# Fitting a nanobody to strands, loops and a tail

How does a binder grip a surface where greasy side chains sit among charged and polar ones? Covering the nonpolar patches can pay, but any polar group buried along the way gives up water and needs a new partner. That is the problem posed by this N-acetyltransferase domain-containing protein from Rathayibacter, whose site combines strands, loops and the C-terminal tail of the sequence shown.

Target: MAPTPLERGVAVPAEWIHLPALQRFICARPERAEFRGGRRSYHPTPWALDVQSHLRSLRLPLPPSESLLVDLDEQGEVIAACHSGYDSDGDVLLVFAIGVRPDHQGAGLAMNLLSQVIGSVGPGRPDLVARIDVRNARSQRLFAGAGFEDTGARSGDDLALWARSSSDPLG

Starting nanobody (VHH, 115 residues): EVQLVESGGGLVQAGESLRLSCAASGSILSSKNVGWYRQPPGKQREGVAAIVYNIFEWYAESVKGRFAISKANAKNTVYLQMNSLRPEDTAVYYCKVKIGGTDYWGQGTQVTVSS

The two are predicted to dock like this:
């Protein structure tokens, strides 16, 4: 018996057999940056390229504190993925990256992945946090819908820290 | 044993600057969430600034643009640069580090800003 990952929103932990599909995973549109005016790269959503590259580069086994969920279509291609992990003290679970193939966006796959990650922590457990580009409205809506709030903490001009279930700015 | 020692407080006039330091025992500030709180006279302790998850800076609205938090991991020290000080910044300033779900506090340093 081998229950297949289903487009119905049940993601599975990634295994070695999934890595070739993950290395081909697309969540940015367009898939690649382009050259402009003799300058190096341009992309309309560089945060999506960062997520795509991050997910494609993962190797197994992950550190024990980390997890990688993948959602697969009937052909075994990755249509959504989420990489998360605890900090060294176990105080915080960070959502490192979450991505959905562009032709599958709007179908609840990202929310399902995020809900599985949220469900993996117990009550009164570590805060969950995510780093979200301030221009990335899609992720802001996703995480807000999952109960995350913008903490007001920033790294540079573009990166915001979002958190679930904490009002302490140090927590 | 976690110990935090604040220094750099004092009496200054409005518009002047101070730099607070918080020295920690051992190498405990690397990768930890650290920050500054203050307790104004007759008021509850309030958050001022923090570095969380190594690279994120948070500031209370009342101090944005005037205060800057930083840390020097090699010196196991976190700093608070306080510019354009105002009388309402008068408070005892504390540093805090969170380790394993537990908050550790320094004993505080007094900052008094006269008009």
């Amino acid at each position: 018996m081998a229950p297949t990952p289903l487009e119905r929103g049940v993601a599975v932990p990634a295994e070695w057999i999934h890595l070739p599909a993950l290395q081909r995973f697309i969540c940015a549109r367009p898939e690649r940056a382009e050259f402009r005016g003799g300058r190096r790269s341009y992309h309309p959503t560089p945060w999506a390229l960062d997520v795509q590259s991050h997910l494609r580069s993962l190797r197994l086994p992950l550190p024990p504190s980390e997890s990688l969920l993948v959602d697969l279509d009937e052909q075994g291609e990755v249509i959504a993925a989420c990489h998360s992990g605890y900090d060294s003290d176990g105080d915080v679970l960070l959502v490192f990256a979450i991505g959905v193939r562009p032709d599958h966006q709007g179908a609840g796959l990202a929310m399902n992945l995020l809900s599985q990650v949220i469900g993996s922590v117990g009550p009164g457990r570590p805060d969950l946090v995510a780093r979200i580009d301030v221009r990335n409205a899609r992720s802001q809506r996703l995480f807000a819908g999952a109960g995350f709030e913008d903490t007001g903490a920033r790294s540079g001009d573009d990166l915001a820290l979002w958190a679930r279930s904490s009002s302490d700015p140090l927590g | 044993e976690v110990q935090l020692v604040e220094s750099g407080g004092g009496l200054v006039q409005a518009g002047e600057s101070l730099r607070l330091s918080c020295a920690a025992s051992g190498s405990i500030l690397s990768s930890k969430n650290v920050g500054w709180y203050r307790q104004p006279p007759g008021k509850q302790r309030e958050g001022v600034a923090a570095i969380v998850y190594n690279i994120f800076e948070w500031y209370a609205e009342s101090v944005k643009g005037r205060f800057a938090i930083s840390k020097a991991n090699a010196k196991n020290t976190v700093y608070l640069q306080m510019n354009s000080l105002r009388p309402e910044d008068t408070a005892v300033y504390y540093c805090k580090v969170k380790i394993g779900g537990t908050d550790y506090w320094g004993q505080g340093t007094q900052v008094t800003v006269s008009s």

All structures and outcomes here are computed predictions, and none has been measured. Numbering is sequential along each chain, not by an antibody scheme. Each variant is built from the current lead and compared with it, and replacements always refer to the nanobody.

## 1. N33S

N33S is predicted to be helpful and becomes the current lead. In CDR1, both asparagine and the smaller serine only graze target Leu170. Elsewhere, binder Lys32 loses its salt bridge to target Asp89, and framework Tyr37 stops resting against target Leu170. These contacts do not explain the gain.

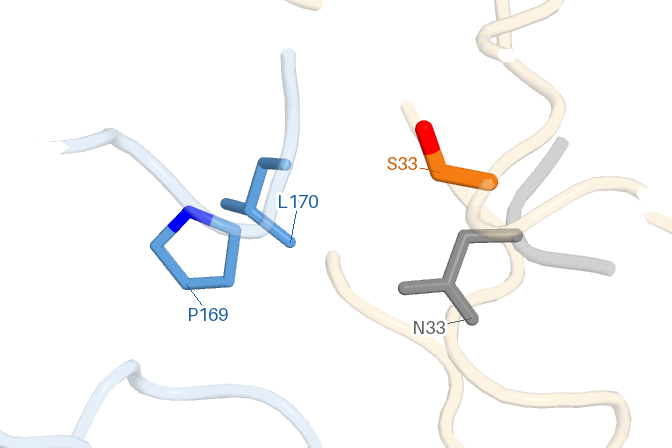
N33S near target Pro169 and Leu170, with the old side chain gray, the new one orange and target residues blue. Here and below, any dashes link polar atoms that lie close in one sampled model; some don't hold up in repeat predictions, and the text doesn't count them.

## 2. F56D

With F56D, predicted affinity increases greatly, and the replacement is carried forward. The CDR2 phenylalanine lay against target Arg131 and much of the stretch from Ala153 to Leu161. Aspartate keeps many of those neighbors and forms a salt bridge with Arg131, suggesting that this spot prefers a complementary charge to a ring.

The pose also shifts. Binder Lys32 gains hydrogen bonds to target Ser165 and Ser167 and contact with Pro169, while binder Tyr53 leaves target Leu161 and binder Ile55 leaves target Ser155. The salt bridge may therefore be only part of the benefit.

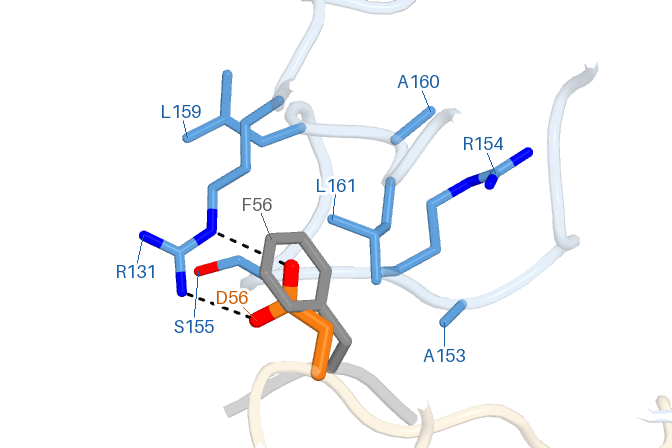
F56D among target Arg131, Ala153, Arg154, Ser155 and Leu161.

## 3. K32M

K32M reduces predicted binding and is not kept. In the current lead, this CDR1 lysine pairs with target Asp127, hydrogen-bonds to Ser165 and Ser167, and lies against Pro169. Methionine has similar reach but no charged amine, and it only brushes Asp127. The polar tip seems to be what matters.

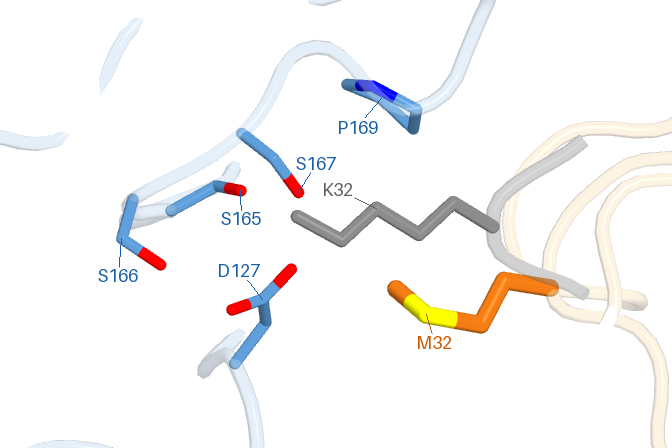
K32M beside target Asp127, Ser165, Ser167 and Pro169.

## 4. W58V

W58V is far inferior by the score. The CDR2 tryptophan spans target Gly152, Ala153 and Leu170, whereas valine reaches only the first two. The broad indole probably earns its place by covering both that loop and the tail.

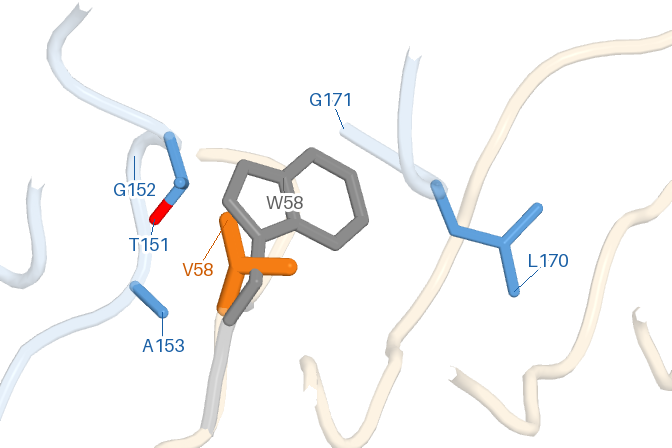
W58V with target Gly152, Ala153 and Leu170.

## 5. K32M/G100K

The pair K32M/G100K is expected to reduce affinity. Met32 rests against target Asp127 but again lacks lysine's salt bridge and hydrogen bonds. In CDR3, Gly100 only skimmed target Ser167, and Lys100 finds no lasting partner. A positive charge added there does not make up for the one removed.

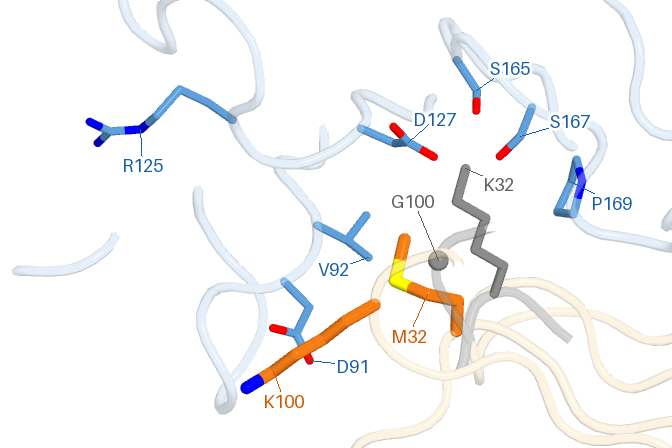
K32M/G100K with target Asp91, Asp127, Ser165, Ser167 and Pro169.

## 6. I55Y/K98R

Predicted affinity decreases sharply with I55Y/K98R. In the current lead, CDR2 Ile55 nestles against target Leu94 and Leu161, and CDR3 Lys98 lies along target Pro169. The variant cannot be placed reliably on the target. Either larger side chain might disturb a close fit, but their effects cannot be separated.

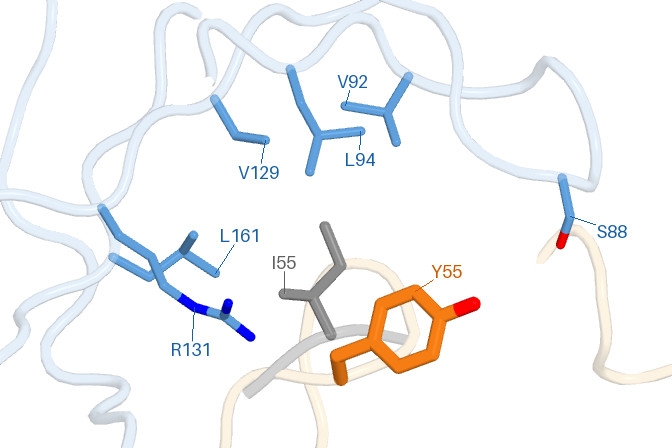
I55Y laid onto the earlier design's pose, near target Val92, Leu94, Val129 and Leu161.

## 7. E57Y

E57Y is predicted to be harmful. This CDR2 position makes a backbone-to-backbone hydrogen bond with target Arg154, which survives the replacement, although binder Val52 loses contact with target Thr151. The ring adds no new contact, and losing a negative charge near an arginine may also cost something.

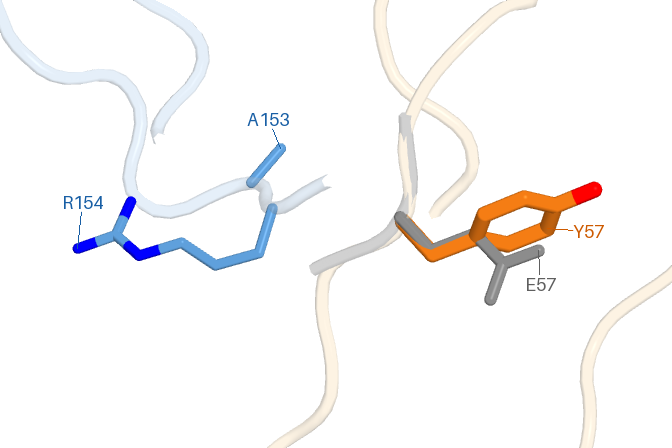
E57Y next to target Ala153 and Arg154.

## 8. Y53R/G100S

Y53R/G100S greatly reduces predicted binding. Binder Tyr53 in CDR2 covers target Val92, Val129, Ala163 and Pro169 while touching and hydrogen-bonding to Asp127; binder Gly100 hardly meets the target. No dependable pose emerges for the variant. Losing such a well-connected ring is the likelier cause, though the serine may contribute.

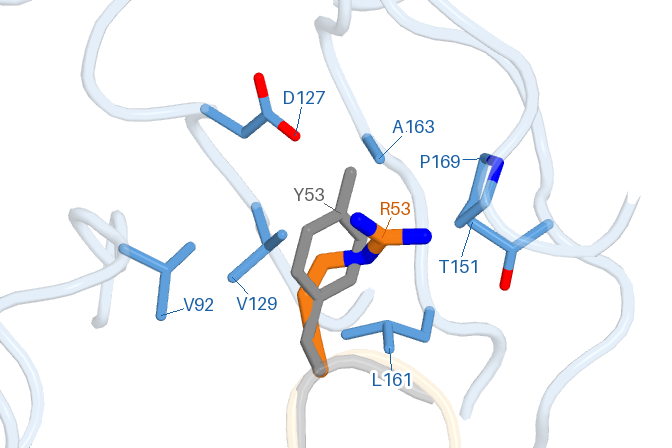
Y53R laid onto the earlier design's pose, among target Val92, Asp127, Val129, Ala163 and Pro169.

## 9. S33V/V52I

S33V/V52I is inferior by the score. In the current lead, binder Ser33 hydrogen-bonds to the backbone of target Pro169, which valine's side chain cannot do. CDR2 Val52 touches target Thr151, Ala153, Leu161, Pro169 and Leu170, but the larger isoleucine retains only Ala153 and Leu161.

Binder Lys32 and Lys98 also lose target Pro169, and Lys32 loses its bond to target Ser165. Together, the replacements appear to loosen the hold on the tail.

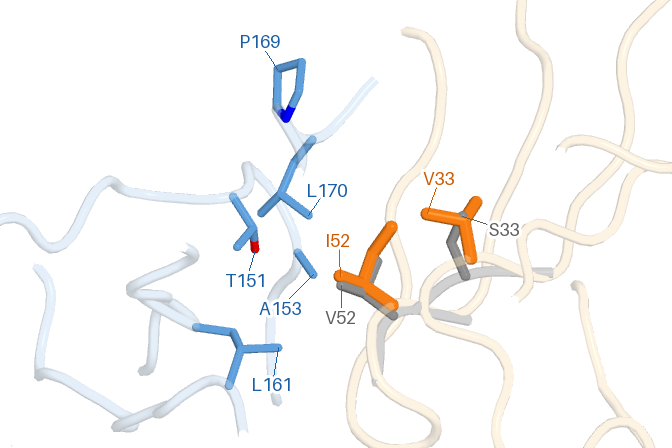
S33V/V52I with target Thr151, Ala153, Leu161, Pro169 and Leu170.

## 10. D56K

For D56K, predicted affinity decreases steeply. Binder Asp56 paired with target Arg131 and lay against Arg154, so lysine would bring a positive charge close to two arginines. The variant has no trustworthy pose, but repulsion is a reasonable inference and fits the earlier gain from aspartate.

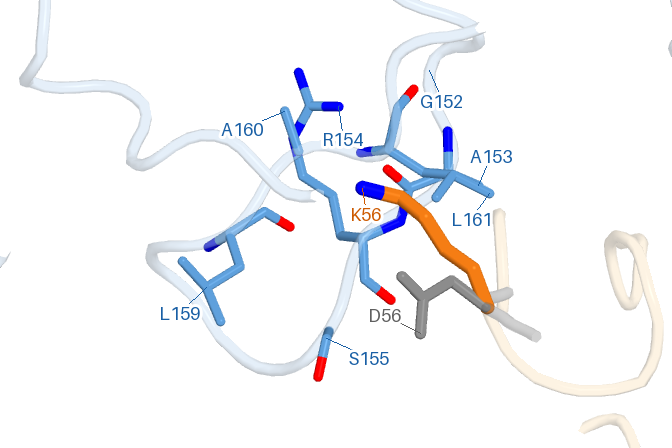
D56K laid onto the earlier design's pose, near target Ala153, Arg154, Ser155 and Leu161.

## 11. V52T/W58Y

V52T/W58Y is predicted to be very harmful. Binder Val52 and Trp58 both contact target Ala153 and Leu170, and the variant's placement is too uncertain to show what remains. Threonine would put a hydroxyl in largely nonpolar surroundings, while tyrosine offers a smaller ring than tryptophan. Either or both could be responsible.

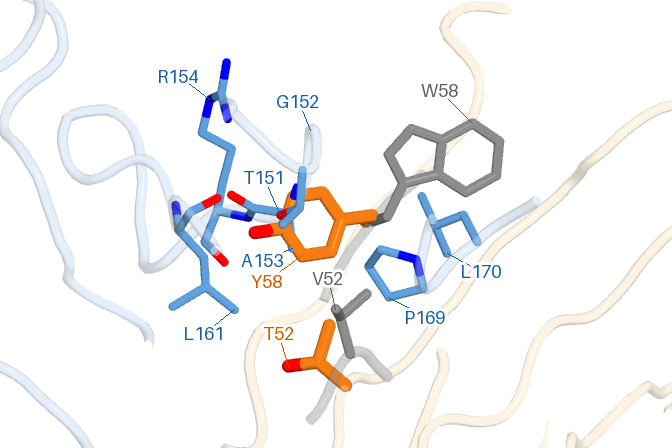
V52T/W58Y laid onto the earlier design's pose, with target Gly152, Ala153, Leu161, Pro169 and Leu170.

## 12. D56N/E57W

D56N/E57W is expected to reduce affinity substantially. Asparagine resembles Asp56 in shape but cannot make its salt bridge to target Arg131. Tryptophan adds bulk where binder Glu57 bonds to the backbone of target Arg154. With no credible pose, the loss of two negative charges beside these arginines is only a plausible explanation.

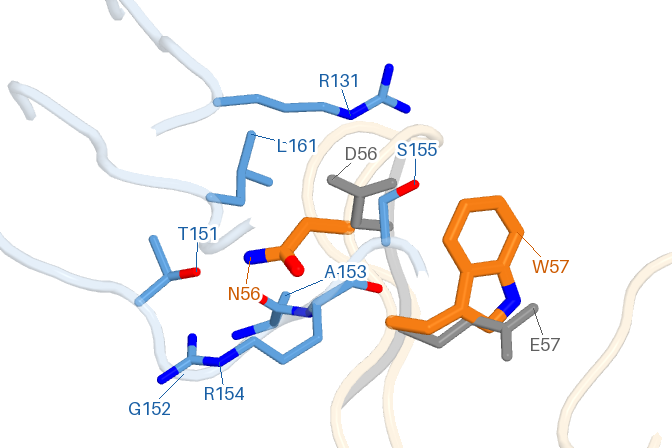
D56N/E57W laid onto the earlier design's pose, near target Arg131, Ala153, Arg154 and Ser155.

## 13. N54Y

Predicted binding is much reduced by N54Y. The CDR2 asparagine had no persistent target contact, whereas tyrosine touches and hydrogen-bonds to target Asp87. Binder Lys32 also gains target Val92, and binder Tyr53 gains target Leu161. However, Lys32 loses target Ser165, Ser167 and Pro169, so the new contacts seem to come at the expense of more valuable ones along the tail.

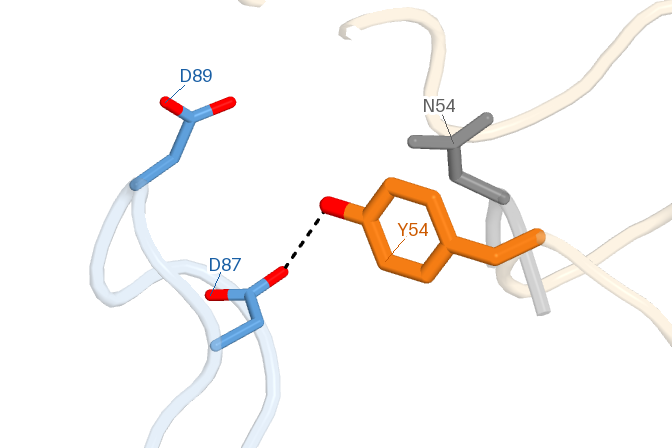
N54Y beside target Asp87 and Asp89.

## 14. L29N/E57D

L29N/E57D is superior by the score and becomes the current lead. In CDR1, Leu29 grazed target Asp89 and Asp91, and asparagine grazes only Asp89. Binder Asp57 preserves both the negative charge and the backbone bond to target Arg154.

These small differences do not account for the gain. A polar residue may suit the acidic loop better than leucine, but neither replacement is tested alone.

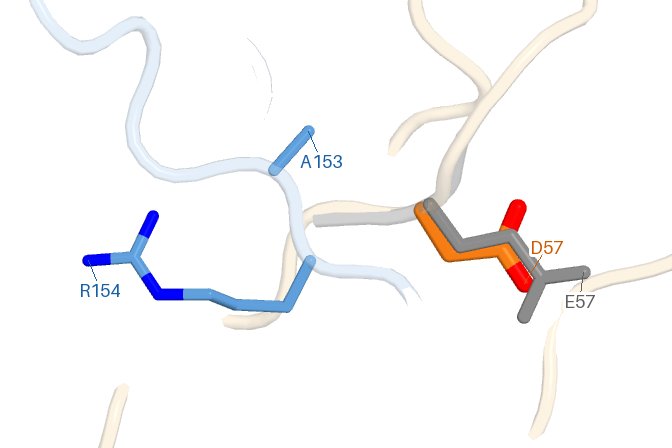
The E57D replacement next to target Ala153 and Arg154.

## 15. S30N/Y53R

With S30N/Y53R, predicted affinity decreases markedly. In CDR1, Ser30's hydrogen bond to target Asp91 gives way to a faint contact with Asp89. Binder Arg53 forms a salt bridge with target Asp127 and still touches Val92, but abandons Val129, Ala163 and Pro169.

Binder Ile55 picks up target Val92, while binder Lys32 loses target Ser165, Ser167 and Pro169. The new salt bridge evidently does not offset the combined losses.

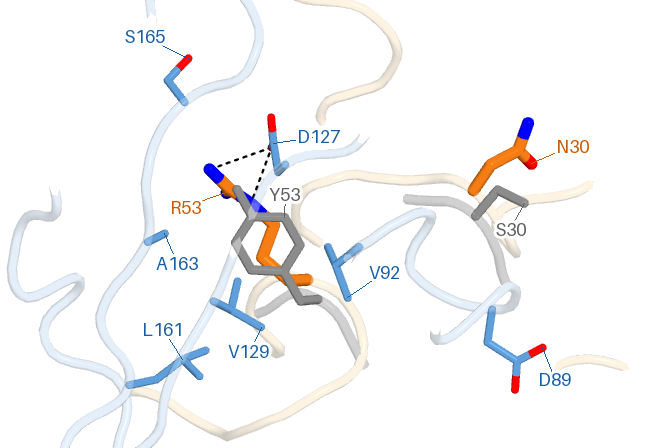
S30N/Y53R with target Asp89, Val92, Asp127, Val129 and Ala163.

## 16. Y53M/K98M

Y53M/K98M is far inferior by the score. Of the tyrosine's partners, binder Met53 keeps only target Asp127, without the hydrogen bond. Binder Met98 trades lysine's firm contact with target Pro169 for glancing ones along the tail. Binder Lys32 also loses Pro169, and binder Ile55 loses target Leu94. A flexible nonpolar chain seems a poor substitute for the ring, although K98M may share the blame.

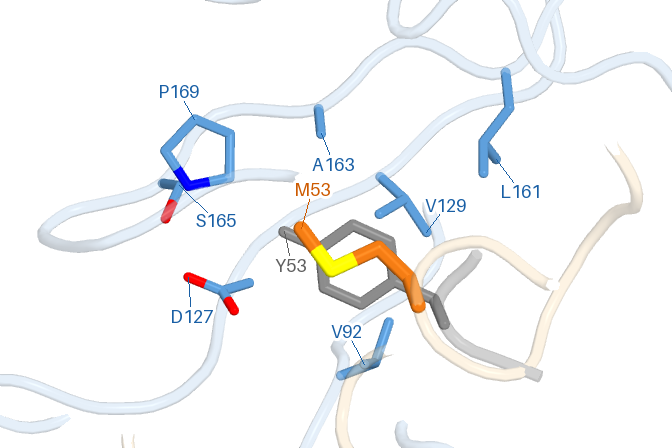
Y53M among target Val92, Asp127, Val129, Ala163 and Pro169.

## What this target wants

The best design overall is variant 14, which carries L29N/N33S/F56D/E57D. It is far superior to the start by the score, and its interface is predicted with confidence.

Final sequence: EVQLVESGGGLVQAGESLRLSCAASGSINSSKSVGWYRQPPGKQREGVAAIVYNIDDWYAESVKGRFAISKANAKNTVYLQMNSLRPEDTAVYYCKVKIGGTDYWGQGTQVTVSS

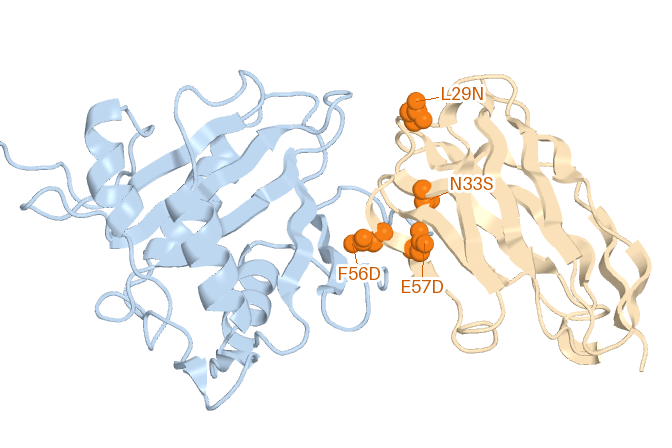
The whole final complex, with the target pale blue, the binder pale orange and side chains that differ from the start as orange spheres.

The predictions favor two charged anchors on the binder: Asp56 against target Arg131, and Lys32 against target Asp127, Ser165 and Ser167. They also favor the large ring of Trp58, bridging target Gly152 and Ala153 to Leu170. Position 57 binds through its backbone, and the best designs keep it acidic.

Between the anchors, the favored design uses compact nonpolar Val52 and Ile55, plus Tyr53, whose ring covers the target's nonpolar patch while its hydroxyl can bond to Asp127. These three are changed only in paired replacements, so their individual importance is less certain. Binder Ser30 bonds to target Asp91, while binder Ser33, Tyr37 and Lys96 bond to the tail's backbone and Lys98 rests against its Pro169.

The predictions argue against a positive charge at binder position 56, an uncharged methionine at 32, a small side chain at 58, and aromatic bulk at 54 or 57. They also disfavor buying a new contact at the cost of the grip on the target's tail.